The starting design is a helical minibinder of 91 residues, set against a bacterial toxin 24 domain-containing protein, possibly just one domain of it. Nothing here is measured in an assay: the structures and all effects on binding are model predictions.

Target sequence: MNVHAYVSDPTSWVDPSGLEWKPGIGSPSMSEVGVTPNGGPTFAGTHHLFPVTGEQRNIVQIPMQGSRSRDFTQADKAAGITASDRAGTYTWHHIDDFDPKTGMTTMELVDTDAHRAVSGHKGSVYQFEQHTGLKYTQAGGGVAYSEKQGWVLGSPCKI

Starting design: QSEETKKFLKKAYKIILTLIDNSIDEDGNMVFEEDMVKSTASVLIKLIKSDEQKKALIKMIKELIKEAKKNGADKNVIKSLKLLLKIIEKN

Structure prediction before any mutation:
């Protein structure tokens, strides 16, 4: 096995909150990343999006499910994509457009390296936590909140 | 190790790194989400085509846990990798 540094970036493990994305930061291939009205990154119209075929979609809107893993499952369903289709290569990106009245947010399926380059942005998960005072996890009350609002559309995928 | 196993491990490693990246919330905190680990495990299990690949994957995850501990990784990284290992071993 020729993989020497499986987990080689200790700053992402020890102090992952030390970086804030700003427009124009990164390689030339990142120069086309757009900015939402709230100042966060959007990959709409870029080559960083998952290359869809047939009736697949790479940008969808979902009601927030109360945890990131449940959101990924719901986005997969809405996009016509499986976890296998994106595994290791593409990551669902939460756009900072959370609507607390409807629970809706936009999700973009983005190349994982490109998504990592914009780490530290505050998206709809942050907005949900600010609005509710709850952590965006099942244990933190996020799932129960989404259930109470009527936003939960299905169960998370189980192994 | 065969060339096929090396290719499999390279892909599996990227999948495991994506699990870790996806476990970092927007505040930069490492979060443990059992369902995210289970989904990752399901994807890895579907990619395993031989006992050699399964044994190599298990060895790689054990090595990742050791390196994560040595480097002082967040406890939720360790917890996620340990659950991933448990699911793969049981399959």
């Amino acid at each position: 096995m020729n993989v020497h540094a499986y987990v080689s970036d200790p700053t992402s493990w020890v102090d992952p909150s030390g970086l804030e994305w700003k427009p124009g930061i990164g390689s030339p291939s990142m120069s086309e990343v757009g900015v939402t009205p709230n100042g966060g990154p959007t990959f709409a119209g870029t080559h960083h999006l998952f290359p869809v075929t047939g009736e697949q979609r790479n940008i969808v809107q979902i009601p927030m499910q109360g945890s990131r893993s449940r959101d990924f499952t719901q986005a997969d369903k809405a996009a016509g994509i499986t976890a296998s289709d994106r595994a290791g290569t593409y990551t669902w990106h939460h756009i900072d457009d959370f609507d607390p009245k409807t629970g809706m947010t936009t999700m973009e399926l983005v190349d994982t390296d490109a998504h990592r380059a914009v780490s530290g942005h505050k998206g709809s998960v942050y907005q949900f936590e600010q609005h509710t005072g709850l952590k965006y996890t099942q244990a933190g009350g996020g799932v129960a909140y989404s259930e109470k609002q009527g936003w939960v559309l299905g169960s998370p995928c189980k192994i | 190790q065969s060339e096929e196993t090396k290719k499999f491990l390279k892909k599996a490693y990227k999948i495991i790194l994506t699990l870790i990246d996806n476990s970092i919330d927007e505040d930069g905190n490492m979060v443990f989400e059992e369902d995210m680990v289970k989904s990752t495990a399901s994807v890895l299990i579907k990619l395993i085509k031989s006992d050699e690949q399964k044994k190599a994957l298990i060895k790689m995850i054990k090595e990742l846990i050791k390196e994560a501990k040595k480097n002082g990784a967040d406890k939720n990284v360790i917890k996620s990798l340990k659950l991933l290992l448990k699911i793969i071993e049981k399959n």

The binder's first helix lies across the target, with L9 against the target's M1, I15 against A87 and G88, and I20 against W13, while D21 forms a salt bridge with R116. The following loop reaches the target's 122–135 stretch. From the second helix, M36 meets the target's R68, S69 and F72, and V43 meets A83 and A87. The third and fourth helices touch the target near its N-terminus. This design is the first running best.

## Loop position 29

What happens when the binder's N29 is lengthened to glutamine? N29Q is predicted to be tolerated, ranking level with the starting design. Neither residue keeps a lasting contact with the target. The mutation preserves the amide and adds a methylene, which apparently gives the interface nothing new. The running best is unchanged.

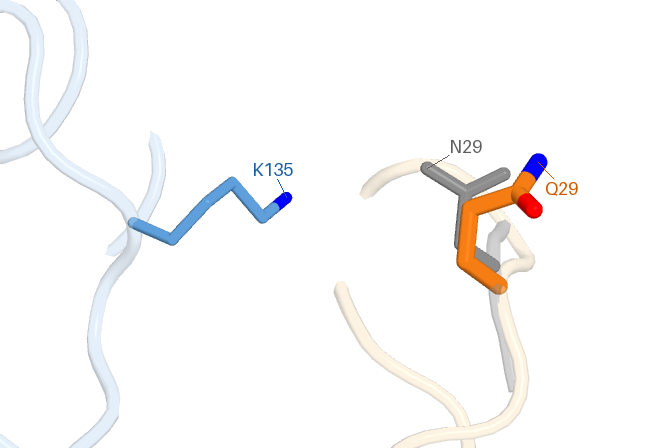
N29Q near the target's K135, with the old side chain in gray, the new one in orange and target residues in blue. Dashes in these pictures mark polar contacts in a single prediction; the text counts only contacts that most of the models share.

## Alanine at 17

How does the first helix respond to L17A? The candidate ranks about where the running best does and is not kept. The leucine has no consistent target contact in the starting model, whereas the alanine rests against the target's W13. Since so much side chain can go with little effect, the leucine's bulk seems dispensable.

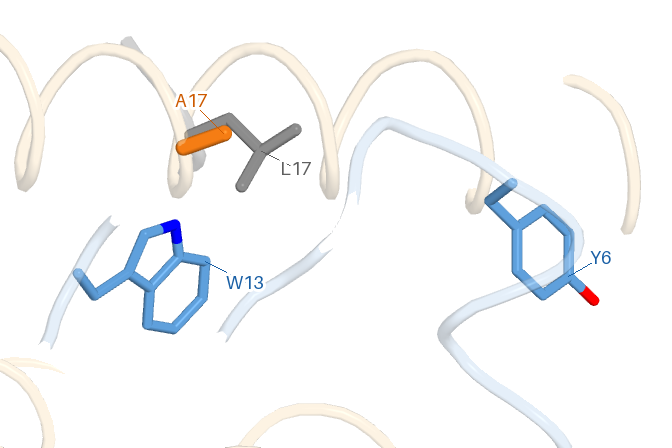
L17A with the target's Y6 and W13.

## Tryptophan at 15

What does a large aromatic ring do in place of I15? I15W is predicted to impair binding and is dropped. The isoleucine in the first helix lies against the target's A87 and G88, but the tryptophan keeps only A87. Elsewhere, the binder's I24 loses P16, E33 loses its hydrogen bond to S69, and V43 loses A83, although E26 gains H121. Alanine and glycine let a helix approach closely, so the ring probably takes up too much room and disturbs the surrounding fit.

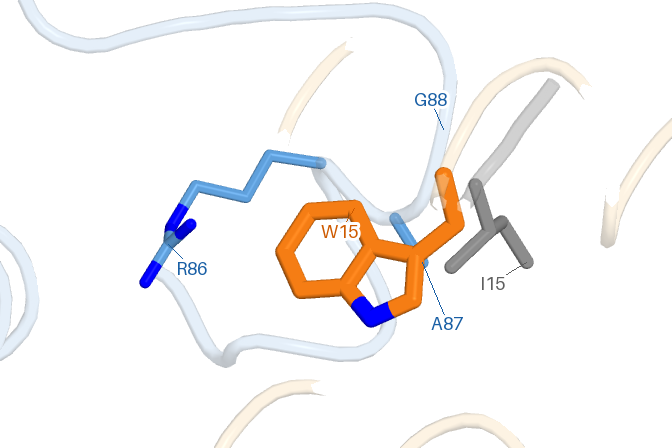
I15W with the target's R86, A87 and G88.

## Tyrosine at 60

How does M60Y fare in the third helix? This candidate is expected to be a weaker binder, so the starting design stays. The methionine touches the target's M1. The tyrosine finds no stable partner, and the binder settles in a different position. A flexible methionine can mold itself to a neighbor in a way that a rigid ring may be unable to match.

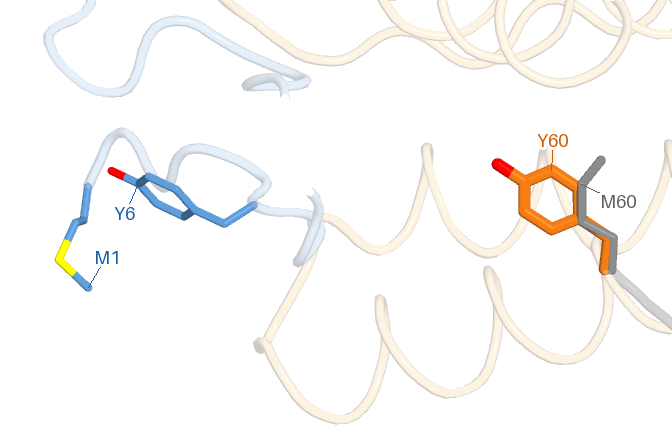
M60Y with the target's M1 and Y6.

## Phenylalanine at 68

What follows from enlarging the binder's A68 to phenylalanine? A68F is expected neither to help nor to hurt. The alanine, in the third helix, only grazes the target's W13. The phenylalanine reaches the target's P10 and T11, while the binder's I24 loses its contact with P16. The gain and loss may offset each other, and the mutation is left behind.

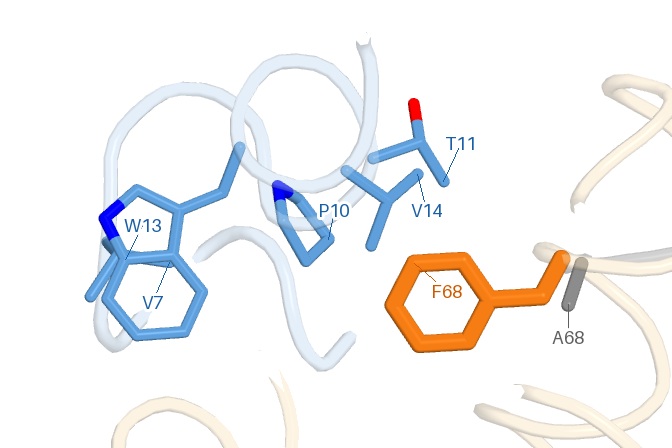
A68F with the target's V7, P10, T11, W13 and V14.

## Isoleucine at 17

Does it matter where the side chain at position 17 branches? L17I is predicted to be tolerated, with no real change in rank. Like alanine, isoleucine touches the target's W13, which the starting leucine does not reliably do. These small and medium nonpolar residues appear interchangeable here, and L17 stays.

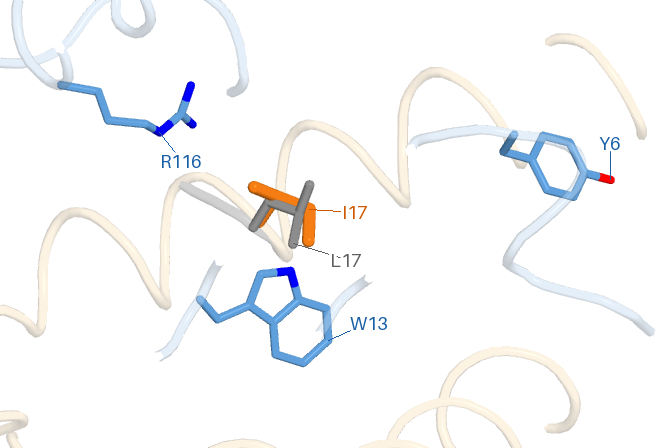
L17I with the target's Y6, W13 and R116.

## Alanine at 43

What is the effect of trimming V43 in the second helix? V43A is predicted to be severely damaging and is discarded. Valine sits against the target's A83 and A87, and alanine holds on to neither. A new hydrogen bond from the binder's T18 to the backbone of the target's G88 does not compensate. Those target alanines are short, so the binder likely has to supply enough nonpolar bulk to close the gap.

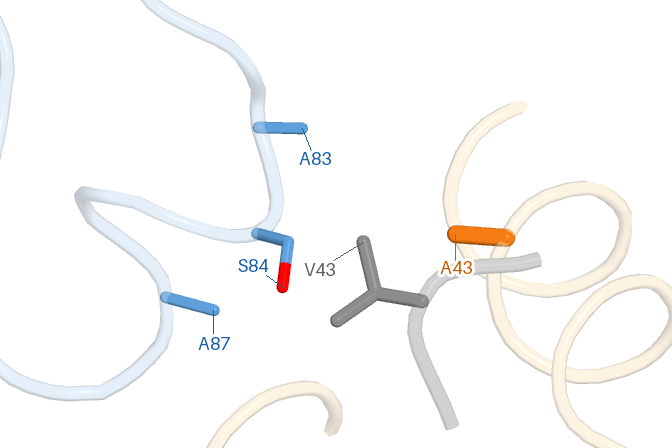
V43A with the target's A83, S84 and A87.

## Arginine at 36

How does the design respond to a positive charge at position 36? M36R ranks far lower than the running best and is set aside. The methionine, in the second helix, nestles against the target's R68, S69 and F72. With arginine, the model cannot place the binder reliably, so there are no new contacts to interpret. A plausible cause is that a charged group replaces a nonpolar one beside F72, close to the like charge of R68.

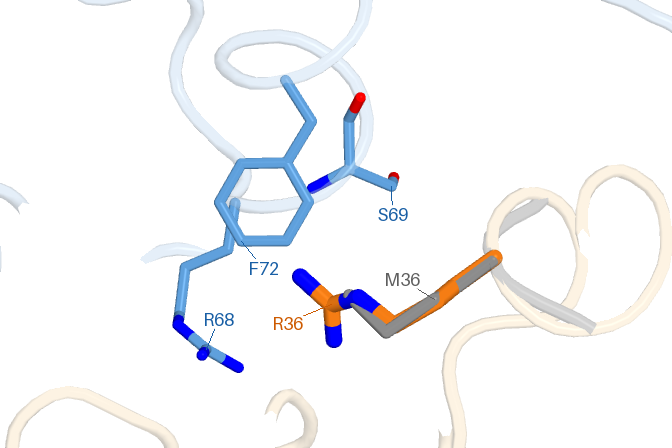
M36R, overlaid on the earlier design's pose, with the target's R68, S69 and F72.

## Arginine at 63

What does a charge reversal do in the third helix? E63R is predicted to leave binding essentially unchanged. The glutamate just brushes the target's M1, and the arginine makes no persistent target contact. With no charged partner engaged across the interface, the sign of this charge seems to matter little. The starting design remains the running best.

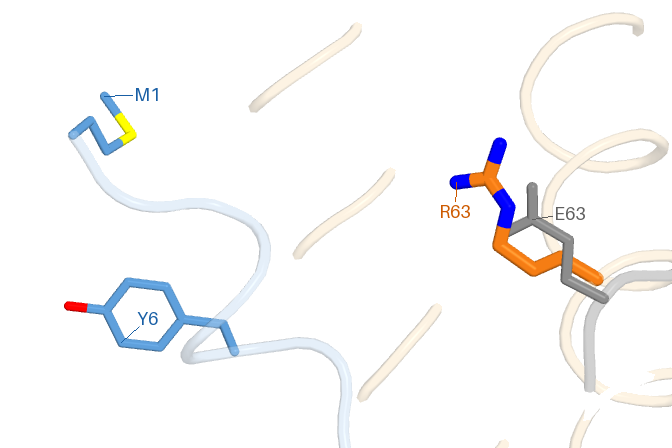
E63R with the target's M1 and Y6.

## Histidine at 26

What comes of replacing the loop's E26 with histidine? E26H is predicted to improve binding and becomes the running best. The glutamate lies against the target's G123, V125 and Y126 and hydrogen bonds to their backbone. Histidine gives up those bonds and leans on Y126 alone. The binder's N22 also loses its backbone hydrogen bond with R68, but the binder's D27 no longer sits close to the like-charged E129 of the target.

The gain may come from easing repulsion between an acidic loop and E129, and from setting a ring against tyrosine. A design can lose hydrogen bonds and still rank higher.

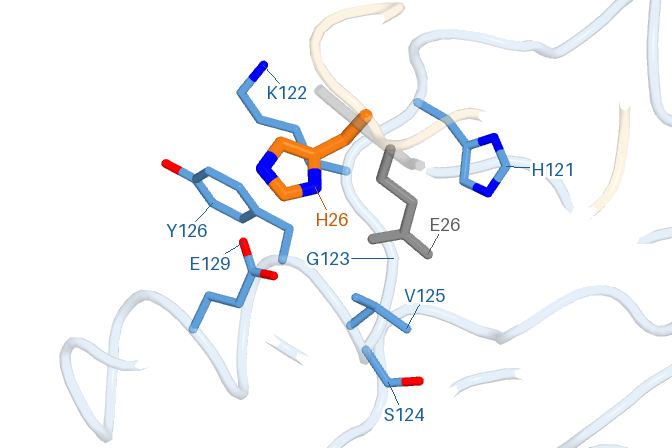
E26H with the target's H121 to Y126 and E129.

## Tryptophan at 9

With H26 in place, what does L9W do in the first helix? The candidate ranks alongside the running best and is not carried forward. Leucine now contacts the target's M1 and Y6, and tryptophan keeps both while adding V3. There appears to be room for a large ring here, but the wider contact brings no predicted advantage.

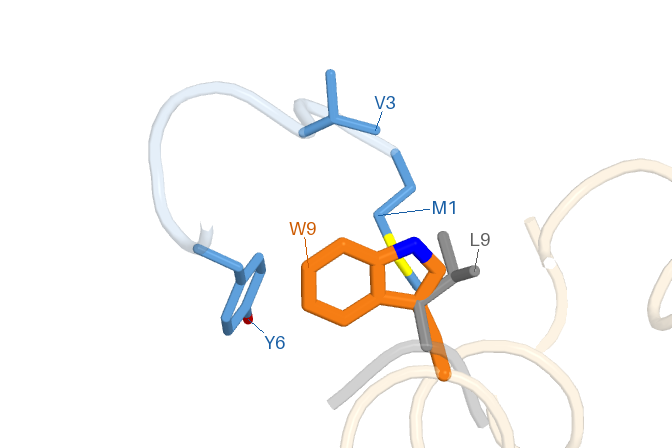
L9W with the target's M1, V3 and Y6.

## Glutamine at 18

How does a longer polar side chain fare in place of T18? T18Q is expected to help, and it joins E26H in the running best. The threonine, in the first helix, only skims the target's G88, T91 and T112. Glutamine lies against G88 and hydrogen bonds to the backbone of G88 and Y90, as well as to T91 and T112. Elsewhere, the binder's N22 regains its backbone bond with R68, and H26 gains a hydrogen bond to E129.

Glutamine's amide can both donate and accept hydrogen bonds, and its extra length probably brings it within reach of polar groups that threonine cannot engage well.

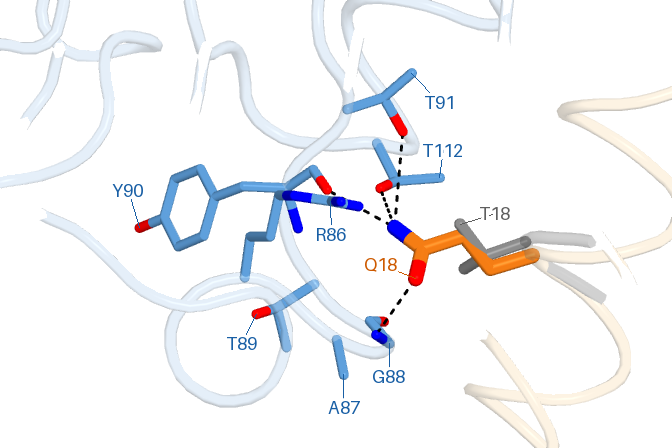
T18Q with the target's R86 to T91 and T112.

## Leucine at 43

What happens when position 43 grows from valine to leucine? V43L is predicted to be tolerated but no better, so valine stays. In the running best, valine touches the target's A83, whereas leucine meets S84 and A87. The binder loses the hydrogen bonds from Q18 to T91, N22 to R68 and H26 to E129. Unlike alanine, leucine still reaches the target, which may explain why the rank holds.

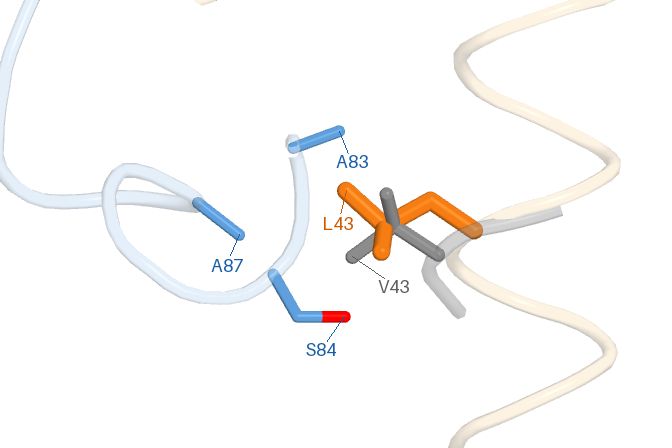
V43L with the target's A83, S84 and A87.

## Tyrosine at 73

What does A73Y do in the loop after the third helix? It is expected to make little difference to binding and is not adopted. Alanine makes only glancing contact with the target's T11. Tyrosine rests on P10 and hydrogen bonds to the backbone of P10 and T11, while the binder's N22 loses its backbone bond with R68. As with A68F, reaching this patch yields no net predicted gain.

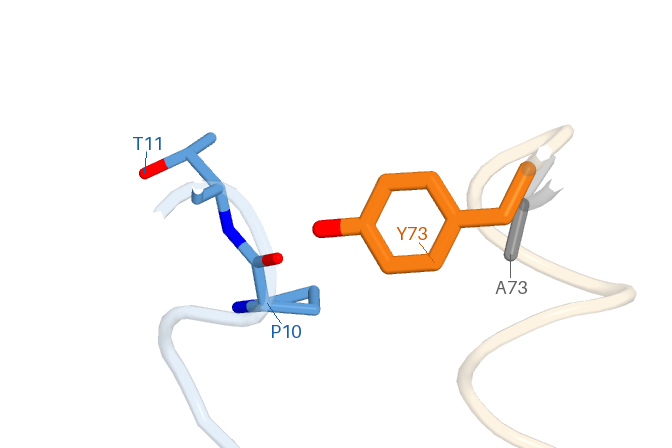
A73Y with the target's P10 and T11.

## Valine at 15

How does shortening I15 by one carbon affect the design? I15V ranks about the same as the running best, which is retained. Both residues touch the target's A87, though the N22 backbone bond with R68 is lost in the candidate. Taken with I15W, this suggests that the site suits a compact branched side chain better than a bulky ring.

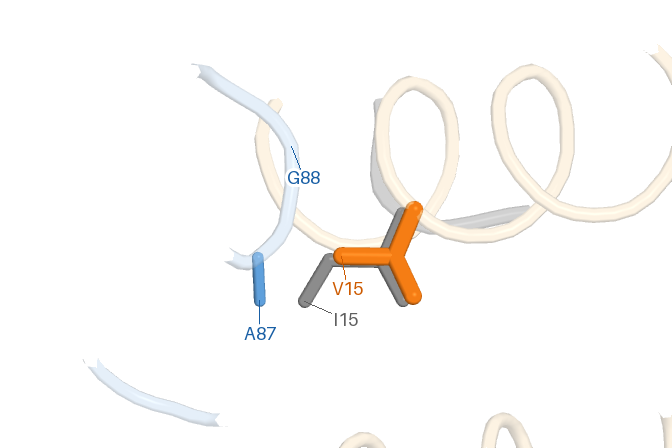
I15V with the target's A87 and G88.

## The resulting design

The best design overall is T18Q+E26H. It ranks far higher than the starting design, and its interface is predicted with confidence.

Final design: QSEETKKFLKKAYKIILQLIDNSIDHDGNMVFEEDMVKSTASVLIKLIKSDEQKKALIKMIKELIKEAKKNGADKNVIKSLKLLLKIIEKN

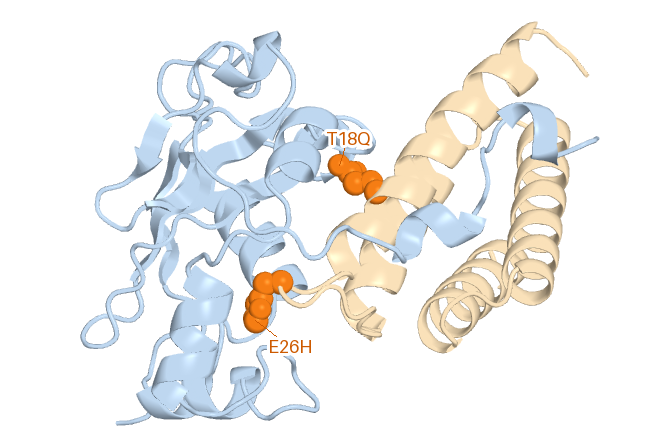
The whole final complex, with the target in pale blue, the binder in pale orange and the mutated side chains, Q18 and H26, as orange spheres.

## What the target wants

The predictions favor nonpolar anchors of the right size. Keep methionine at binder position 36, against the target's R68, S69 and F72, and at 60, near its N-terminus. Use valine or leucine at 43, facing the A83–A87 stretch, and isoleucine or valine at 15, beside A87.

They also favor glutamine at binder position 18, bonding to the target's G88, Y90, T91 and T112, and histidine over glutamate at 26, beside Y126 and E129. The salt bridges from the binder's D21 to R116 and D25 to K135 appear in both the starting and final models, though neither is tested by mutation.

Above all, the predictions argue against arginine at 36 and alanine at 43, and also against tryptophan at 15 and tyrosine at 60. Binder positions 9, 17, 29, 63, 68 and 73 accept the mutations tried without a predicted gain, even where contacts are added.